Q: The target is the DUF7200 domain-containing protein: MHINHTMISIQDLGTFWVDEFMKITFFPHAEGYGSWESHISMLNEGQYRNEHDRLMEFISDAEVIPYIDIHEFKAIMEKVFQAYCLLR

The starting minibinder is: MRIITIVHFADDNESVTIIFEIDGNRARVTITFTLPNGPPITLSADDIDIDVVDEAILRRAFNEGPVRDDPELRRDLREIRRFIRDFLREFRRQ

Predicted complex (target, then binder):
Amino acid sequence: MHINHTMISIQDLGTFWVDEFMKITFFPHAEGYGSWESHISMLNEGQYRNEHDRLMEFISDAEVIPYIDIHEFKAIMEKVFQAYCLLR
Amino acid sequence: MRIITIVHFADDNESVTIIFEIDGNRARVTITFTLPNGPPITLSADDIDIDVVDEAILRRAFNEGPVRDDPELRRDLREIRRFIRDFLREFRRQ
Repeated sequence: MHINHTMISIQDLGTFWVDEFMKITFFPHAEGYGSWESHISMLNEGQYRNEHDRLMEFISDAEVIPYIDIHEFKAIMEKVFQAYCLLR
Repeated sequence: MRIITIVHFADDNESVTIIFEIDGNRARVTITFTLPNGPPITLSADDIDIDVVDEAILRRAFNEGPVRDDPELRRDLREIRRFIRDFLREFRRQ
């Protein structure tokens, strides 16, 4: 088990995992899909939009994964890092 | 309803879990401190109005009795309340 990491689990969607190096991995809860990853710890607005587009491409092949709009994505990612920084 | 669980692991025996249960503009938030030398400590805040949430509302909503005699947990709770406020505000529809 990794130490100094943060997990954010969203019911019916998946789990975002933040390791100690600020790498974010998204694991859908639906079976049969791989994972998505990003390094968005210091992203600006344009970078958030780009990473959101990458996530949308990743889940567009998965008919059972709920859509995540850009505002939800941004809120989740910003708070992942706040939780990690707050509680380290 | 959407349930969001945040777990921050400090080591194998120490973690903080924050569970958000969000339904429309209402939320329930549960904080659990998992401690190396004692039972876990759980605090809950029910029926929070996301549209007006602020730090004072959260301070009144959480029963802080379980951490009253622990200055480090009280400090952690203060920071966690600010995090919870900001997190819930991101779920306001614009």

A: All structures and binding outcomes here are computed predictions, not laboratory measurements.

Q: The first trial puts leucine in place of binder Phe9, which touches and backbone-pairs with target His5, and phenylalanine in place of Asp11, which grazes target Ile3. Does association become less stable?

A: Yes, predicted stability falls, so the start remains the running best. No reliable binding pose emerges, and neither swap can be blamed alone.

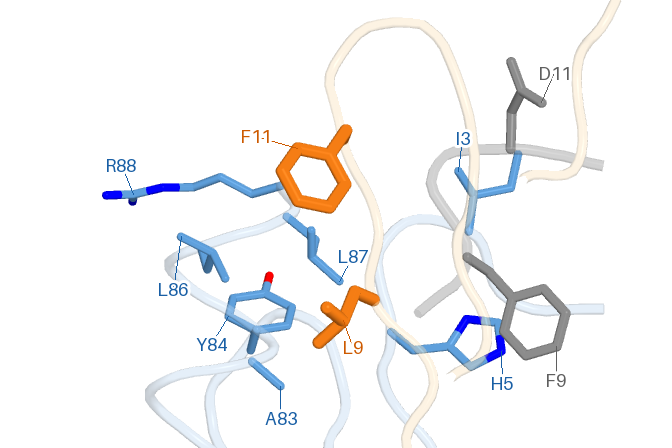
Leucine and phenylalanine in place of binder Phe9 and Asp11, overlaid on the earlier pose near target Ile3 and His5, with old side chains gray, new ones orange and target residues blue. Each close-up shows one of several predicted models, with close polar atoms joined by dashes; the text counts only contacts that most of the models share.

Q: How does isoleucine alone in place of Asp11, beside target Ile3, alter recognition?

A: Predicted recognition worsens, and the pose is uncertain. Aspartate's faint contact doesn't explain why.

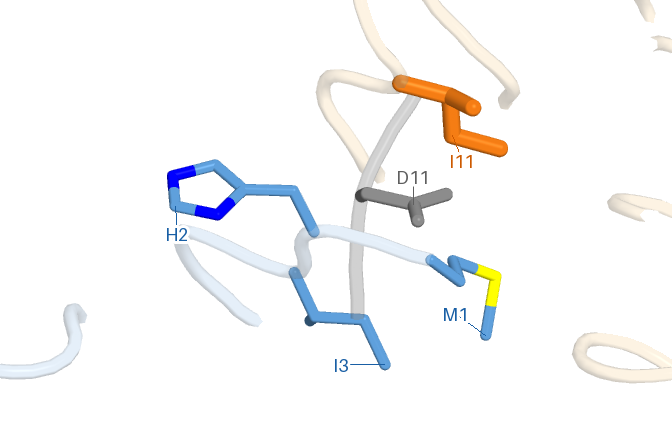
Isoleucine in place of Asp11, near target Met1, His2 and Ile3.

Q: Binder Thr5 backbone-pairs with target Ser9. Should we expect improvement with asparagine in its place?

A: No, expect a decline, with no dependable pose. Threonine's beta-branched side chain probably favors the extended strand shape that pairing requires.

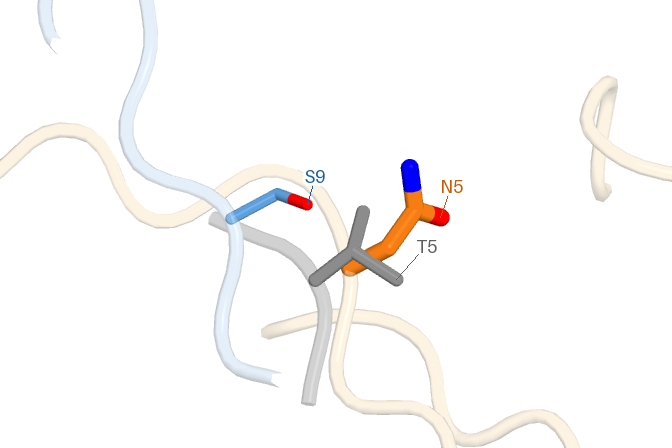
Asparagine in place of Thr5, near target Ser9.

Q: Does glutamine in place of Ile6, which rests against target Ile8, destabilise the association?

A: Yes, the modelled association is less stable and its geometry unclear. A polar amide likely suits that hydrophobic neighbor poorly.

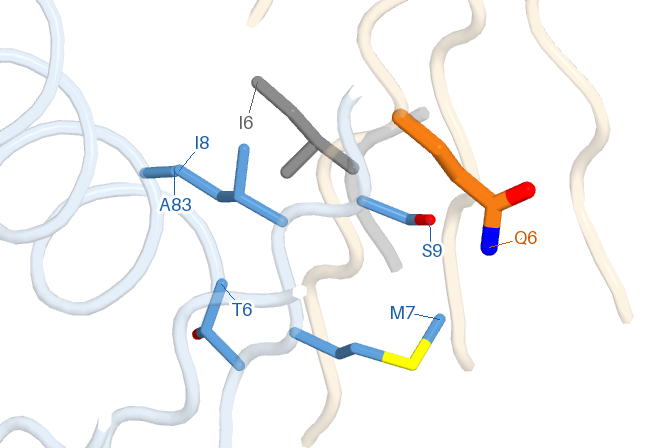
Glutamine in place of Ile6, overlaid on the earlier pose near target Ile8.

Q: Binder His8 hydrogen-bonds to target Thr6 and the backbone of target Leu87, which it also leans on. How does asparagine in its place alter recognition?

A: Recognition is predicted to worsen, leaving the binder's placement doubtful. Asparagine can hydrogen-bond too, so the missing ring may be what matters.

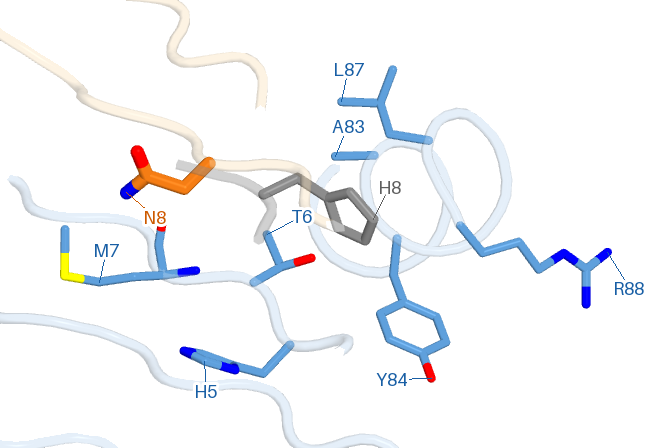
Asparagine in place of His8, overlaid on the earlier pose near target Thr6 and Leu87.

Q: Should we expect improvement from asparagine in place of Phe87, which lies against target Lys79?

A: No, expect a decline, and no trustworthy pose. A small polar group probably covers lysine's hydrocarbon stem poorly.

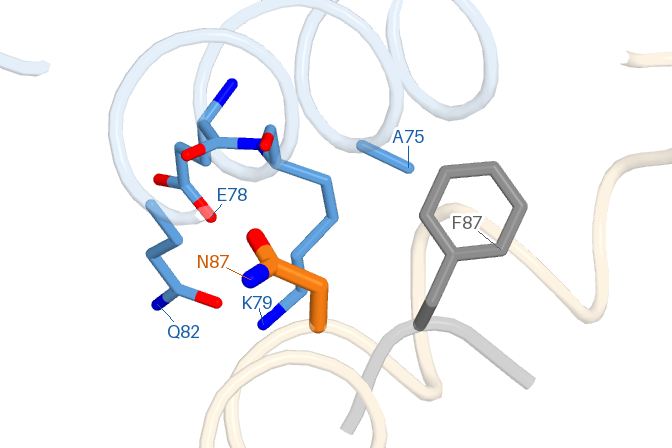
Asparagine in place of Phe87, overlaid on the earlier pose near target Ala75 and Lys79.

Q: Does glutamine in place of Thr5, the backbone partner of target Ser9, make association less stable?

A: Yes, computed stability drops and the pose is unresolved. Like asparagine, glutamine lacks the beta branch that may steady this strand.

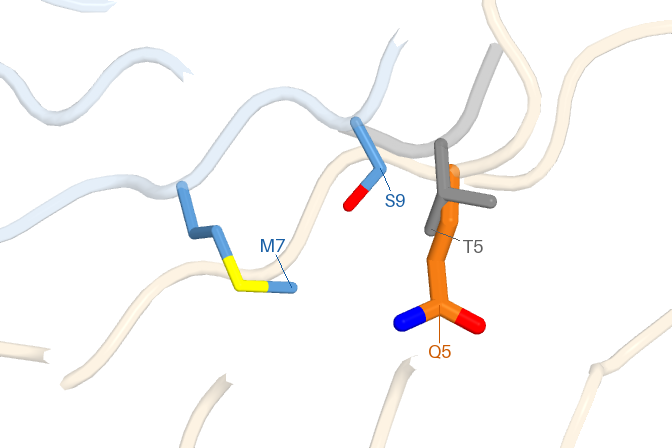
Glutamine in place of Thr5, near target Met7 and Ser9.

Q: Binder Ile3 touches and backbone-pairs with target Gln11. How does tyrosine in its place affect recognition?

A: Modelled recognition worsens, without a convincing pose. A bulky ring may fit this strand position less well than compact isoleucine.

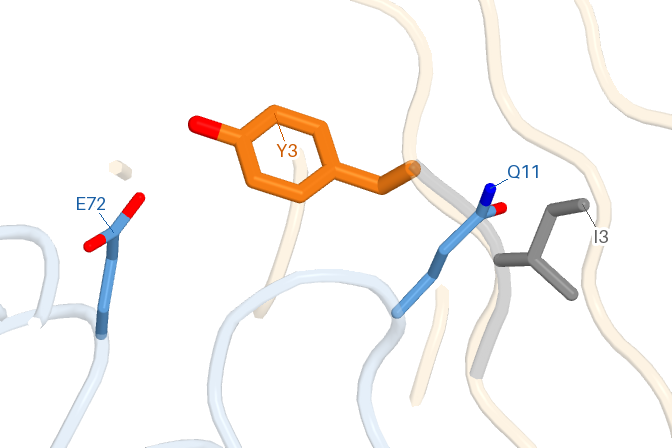
Tyrosine in place of binder Ile3, overlaid on the earlier pose near target Gln11 and Glu72.

Q: Would isoleucine in place of Asp12, a loop residue brushing target Met1, improve the binder?

A: No, expect a decline, leaving the start as the running best. The pose is uncertain, and that marginal contact offers no explanation.

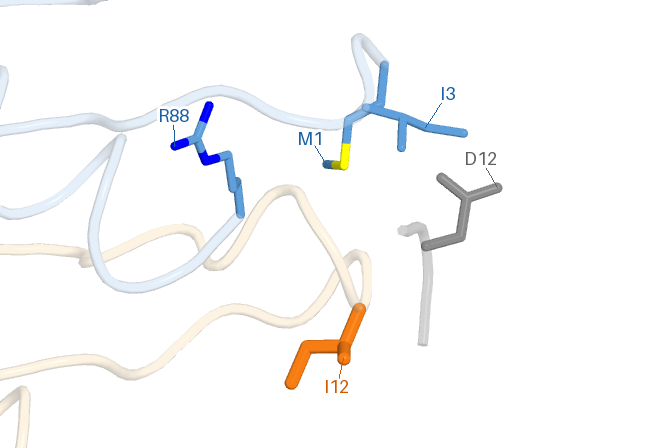
Isoleucine in place of Asp12, overlaid on the earlier pose near target Met1.

Q: Take alanine in place of Val16, which has no lasting target contact, with aspartate in place of Glu79, which skims target Leu86. Is association less stable?

A: No, it is predicted to be far more stable, and this becomes the running best. Ala16 meets target Met1, while Asp79 grazes target Leu86 and Leu87. Binder His8, Phe9 and Asp11 gain contacts with target Ile3, Trp17 and Asn4, respectively. His8 loses its hydrogen bond to target Leu87, and binder Phe83 leaves target Gln82 and Leu86. The target's N-terminal segment may settle closer, but neither swap earns the credit alone.

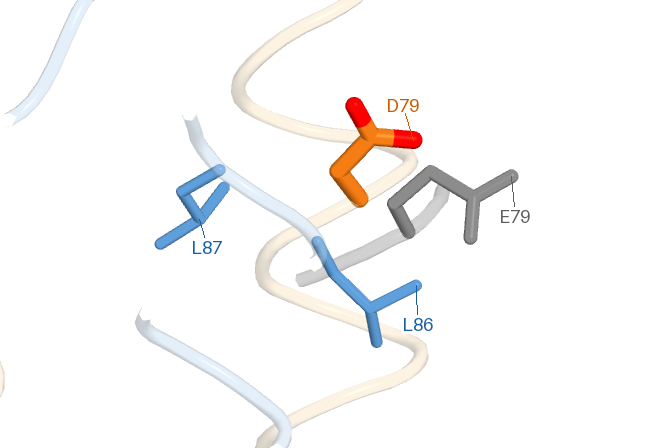
Aspartate in place of Glu79, near target Leu86 and Leu87.

Q: Binder His8 now touches target Ile3, Thr6 and Leu87, hydrogen-bonding to Thr6. How does phenylalanine in its place alter recognition?

A: Predicted recognition improves, and the swap joins the running best. Phe8 gives up the hydrogen bond but keeps those neighbors and adds target Ala83, suggesting this mostly hydrophobic patch prefers a nonpolar ring. Elsewhere, binder Arg2 bonds to target Tyr67's backbone, and binder Asp76 reaches target Met1.

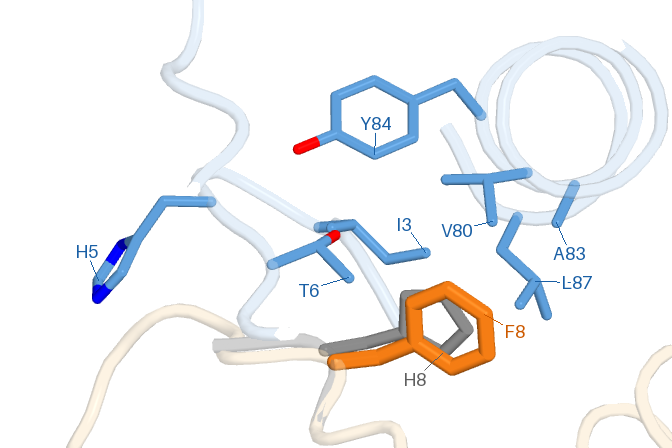
Phenylalanine in place of His8, near target Ile3, Thr6, Ala83 and Leu87.

Q: Binder Phe9 backbone-pairs with target Asn4 and His5 and touches Trp17; binder Phe87 now rests on target Ala75. Should tyrosine in place of Phe9 plus alanine in place of Phe87 help?

A: No, expect a decline. Tyr9 keeps the same contacts and Ala87 meets target Lys79 instead, while binder Arg2 loses target Ile10 and Tyr67. Lost bulk at position 87 may be responsible, though the swaps aren't separated.

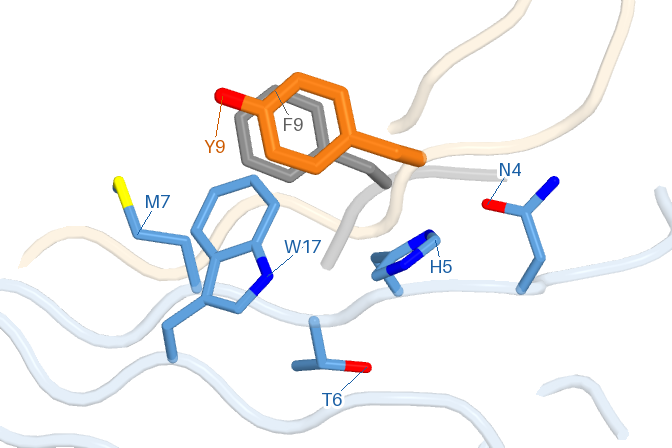
Tyrosine in place of Phe9, near target Asn4, His5 and Trp17.

Q: Does threonine in place of binder Ile3, paired with target Gln11, plus asparagine in place of Phe91, touching target Glu72, destabilise the complex?

A: Yes, computed stability falls. Thr3 adds a hydrogen bond to Gln11, but Asn91 has no persistent target contact. Losing hydrophobic surface at either position could outweigh the new bond.

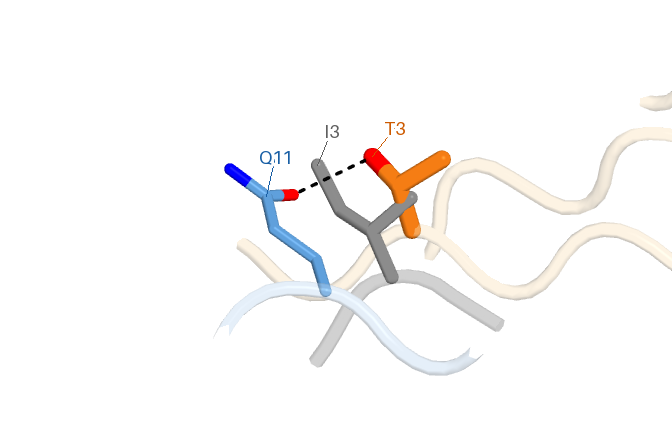
Threonine in place of binder Ile3, near target Gln11.

Q: Binder Arg2 salt-bridges target Glu72, touches Ile10 and bonds to Tyr67's backbone; binder Asp86 contacts target Lys79. How do lysine in place of Arg2 and arginine in place of Asp86 alter recognition?

A: It worsens in the prediction. Lys2 retains only Glu72, salt bridge included, and Arg86 merely skims the target. Lysine's more limited hydrogen bonding, or repulsion between Arg86 and target Lys79, could contribute.

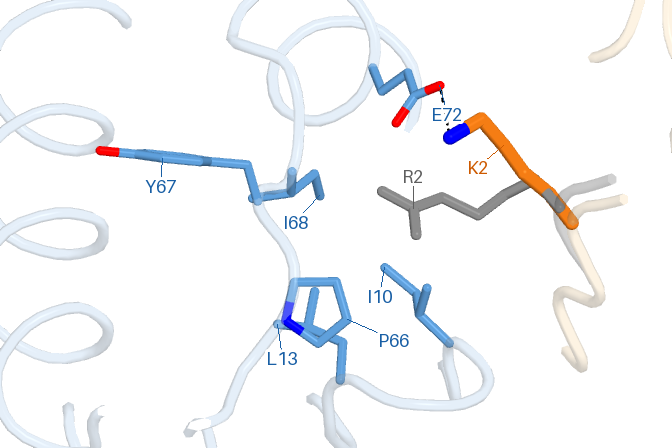
Lysine in place of Arg2, near target Ile10, Tyr67 and Glu72.

Q: Should we expect improvement from leucine in place of Phe87, which sits against target Ala75?

A: Yes, improvement is expected, and the running best takes this swap. The leucine contacts target Ala75, Ile76 and Lys79. Binder Phe91 also reaches target Ile76, Phe33 meets target Met1, and Asp11 backbone-pairs with target His2. Leucine probably fits the target helix better than a flat ring, while supplying hydrophobic bulk that asparagine and alanine lack.

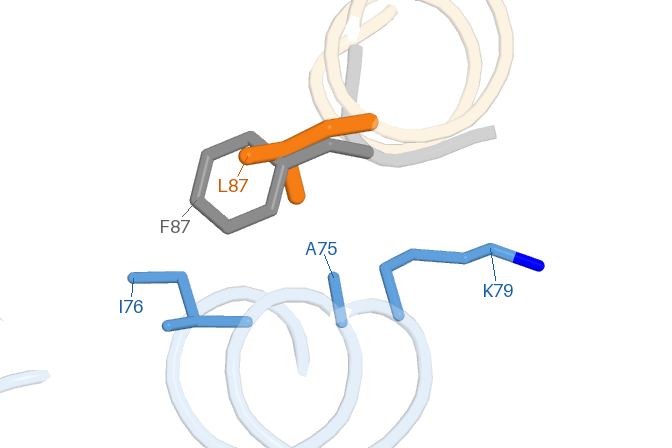
Leucine in place of Phe87, near target Ala75, Ile76 and Lys79.

Q: Binder Asp76 touches target Met1 and hydrogen-bonds to its backbone. Does tryptophan in place of Asp76 make association less stable?

A: Yes, modelled stability declines. Trp76 touches Met1 without the bond, and binder Ala16 and Phe33 lose Met1, while Ile80 loses target Leu87. The large ring may crowd this corner.

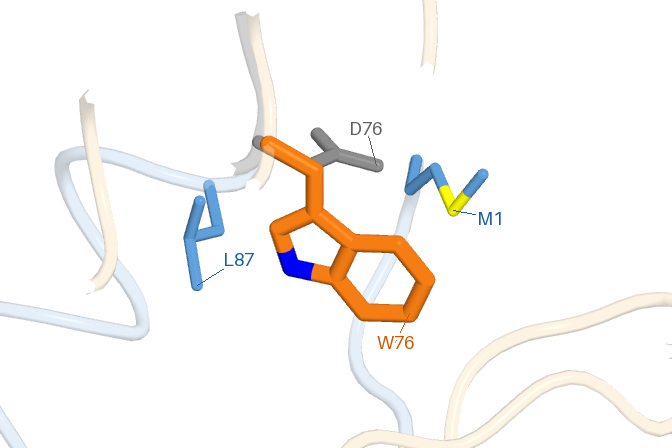
Tryptophan in place of Asp76, near target Met1 and Leu87.

Q: Binder Ile3 and Val7 touch and backbone-pair with target Gln11 and Met7, respectively. How do phenylalanine in place of Ile3 and tyrosine in place of Val7 change recognition?

A: Predicted recognition becomes far worse. Both pairings survive, but binder Arg2 loses its salt bridge, Ile4 loses target Ile10, and Phe8 loses target Leu87. Either ring, or both, may shift the strand.

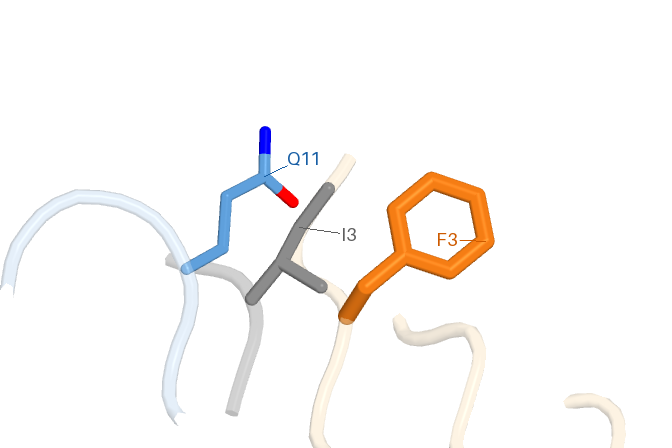
Phenylalanine in place of binder Ile3, near target Gln11.

Q: Binder Glu90 touches target Ala75 and salt-bridges Lys79, close to the target's like-charged Glu78. Would asparagine in its place help?

A: No, expect a decline. Asn90 keeps only Ala75, so engaging Lys79 seems to matter more than relieving the repulsion.

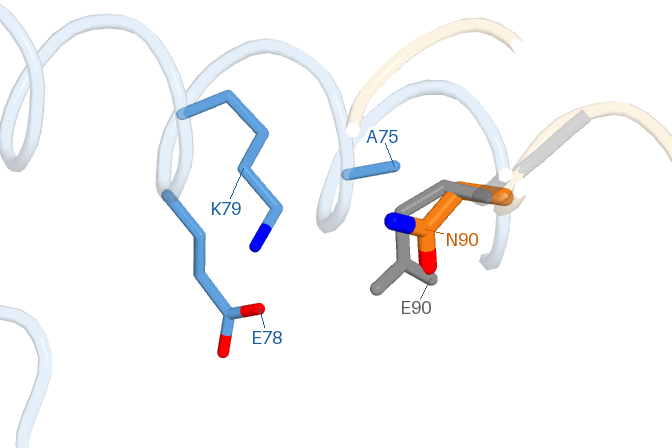
Asparagine in place of Glu90, near target Ala75, Glu78 and Lys79.

Q: Does valine in place of Ile6, now against target Ile8 and Val80, make association less stable?

A: Yes, predicted stability drops. Val6 keeps Ile8 but loses Val80, suggesting this position needs reach as well as hydrophobicity.

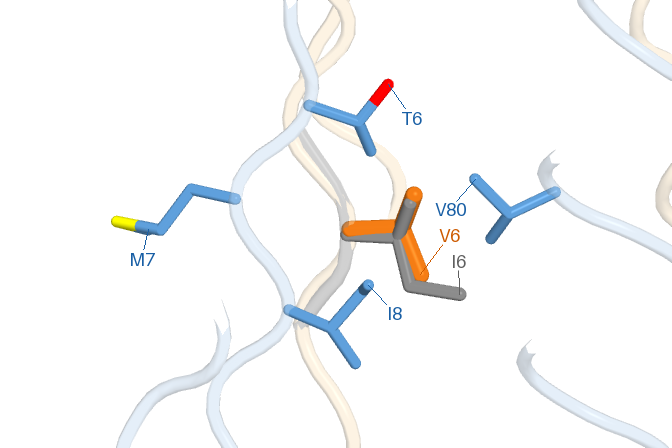
Valine in place of Ile6, near target Ile8 and Val80.

Q: Which design is best overall?

A: The one carrying Ala16, Asp79, Phe8 and Leu87, predicted to be far better than the start: MRIITIVFFADDNESATIIFEIDGNRARVTITFTLPNGPPITLSADDIDIDVVDEAILRRAFNEGPVRDDPELRRDLRDIRRFIRDLLREFRRQ

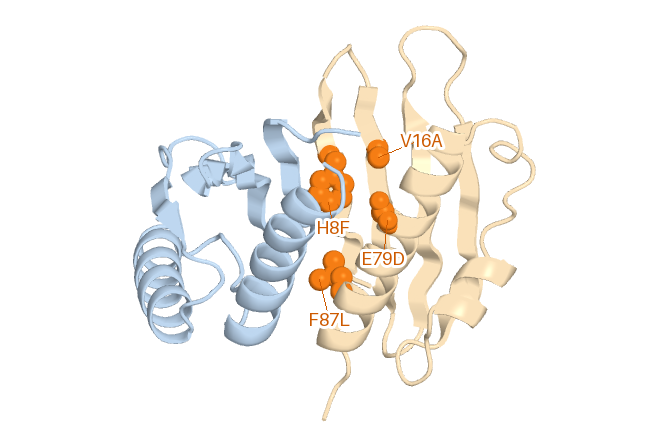
The final complex, target pale blue and binder pale orange, with side chains changed from the start as orange spheres.

Q: What does this target want from a binder?

A: The predictions favor a binder strand that backbone-pairs along target His2 to Gln11. On it, they favor beta-branched Ile3, Thr5 and Val7, an Ile6 long enough to reach target Val80, a nonpolar ring at position 8, and Phe9 against target Trp17.

On the binder's helix, they favor leucine at 87, flanked by Phe83 and Phe91, against the target helix. Binder Arg2 and Glu90 supply salt bridges to target Glu72 and Lys79. Binder Ala16, Phe33 and Asp76 surround target Met1, though Ala16's benefit is seen only together with Asp79.

They disfavor polar amides at binder positions 5, 6, 8, 87 and 90, shortening Ile6, bulky rings at 3 or 76, and isoleucine in place of Asp11 or Asp12.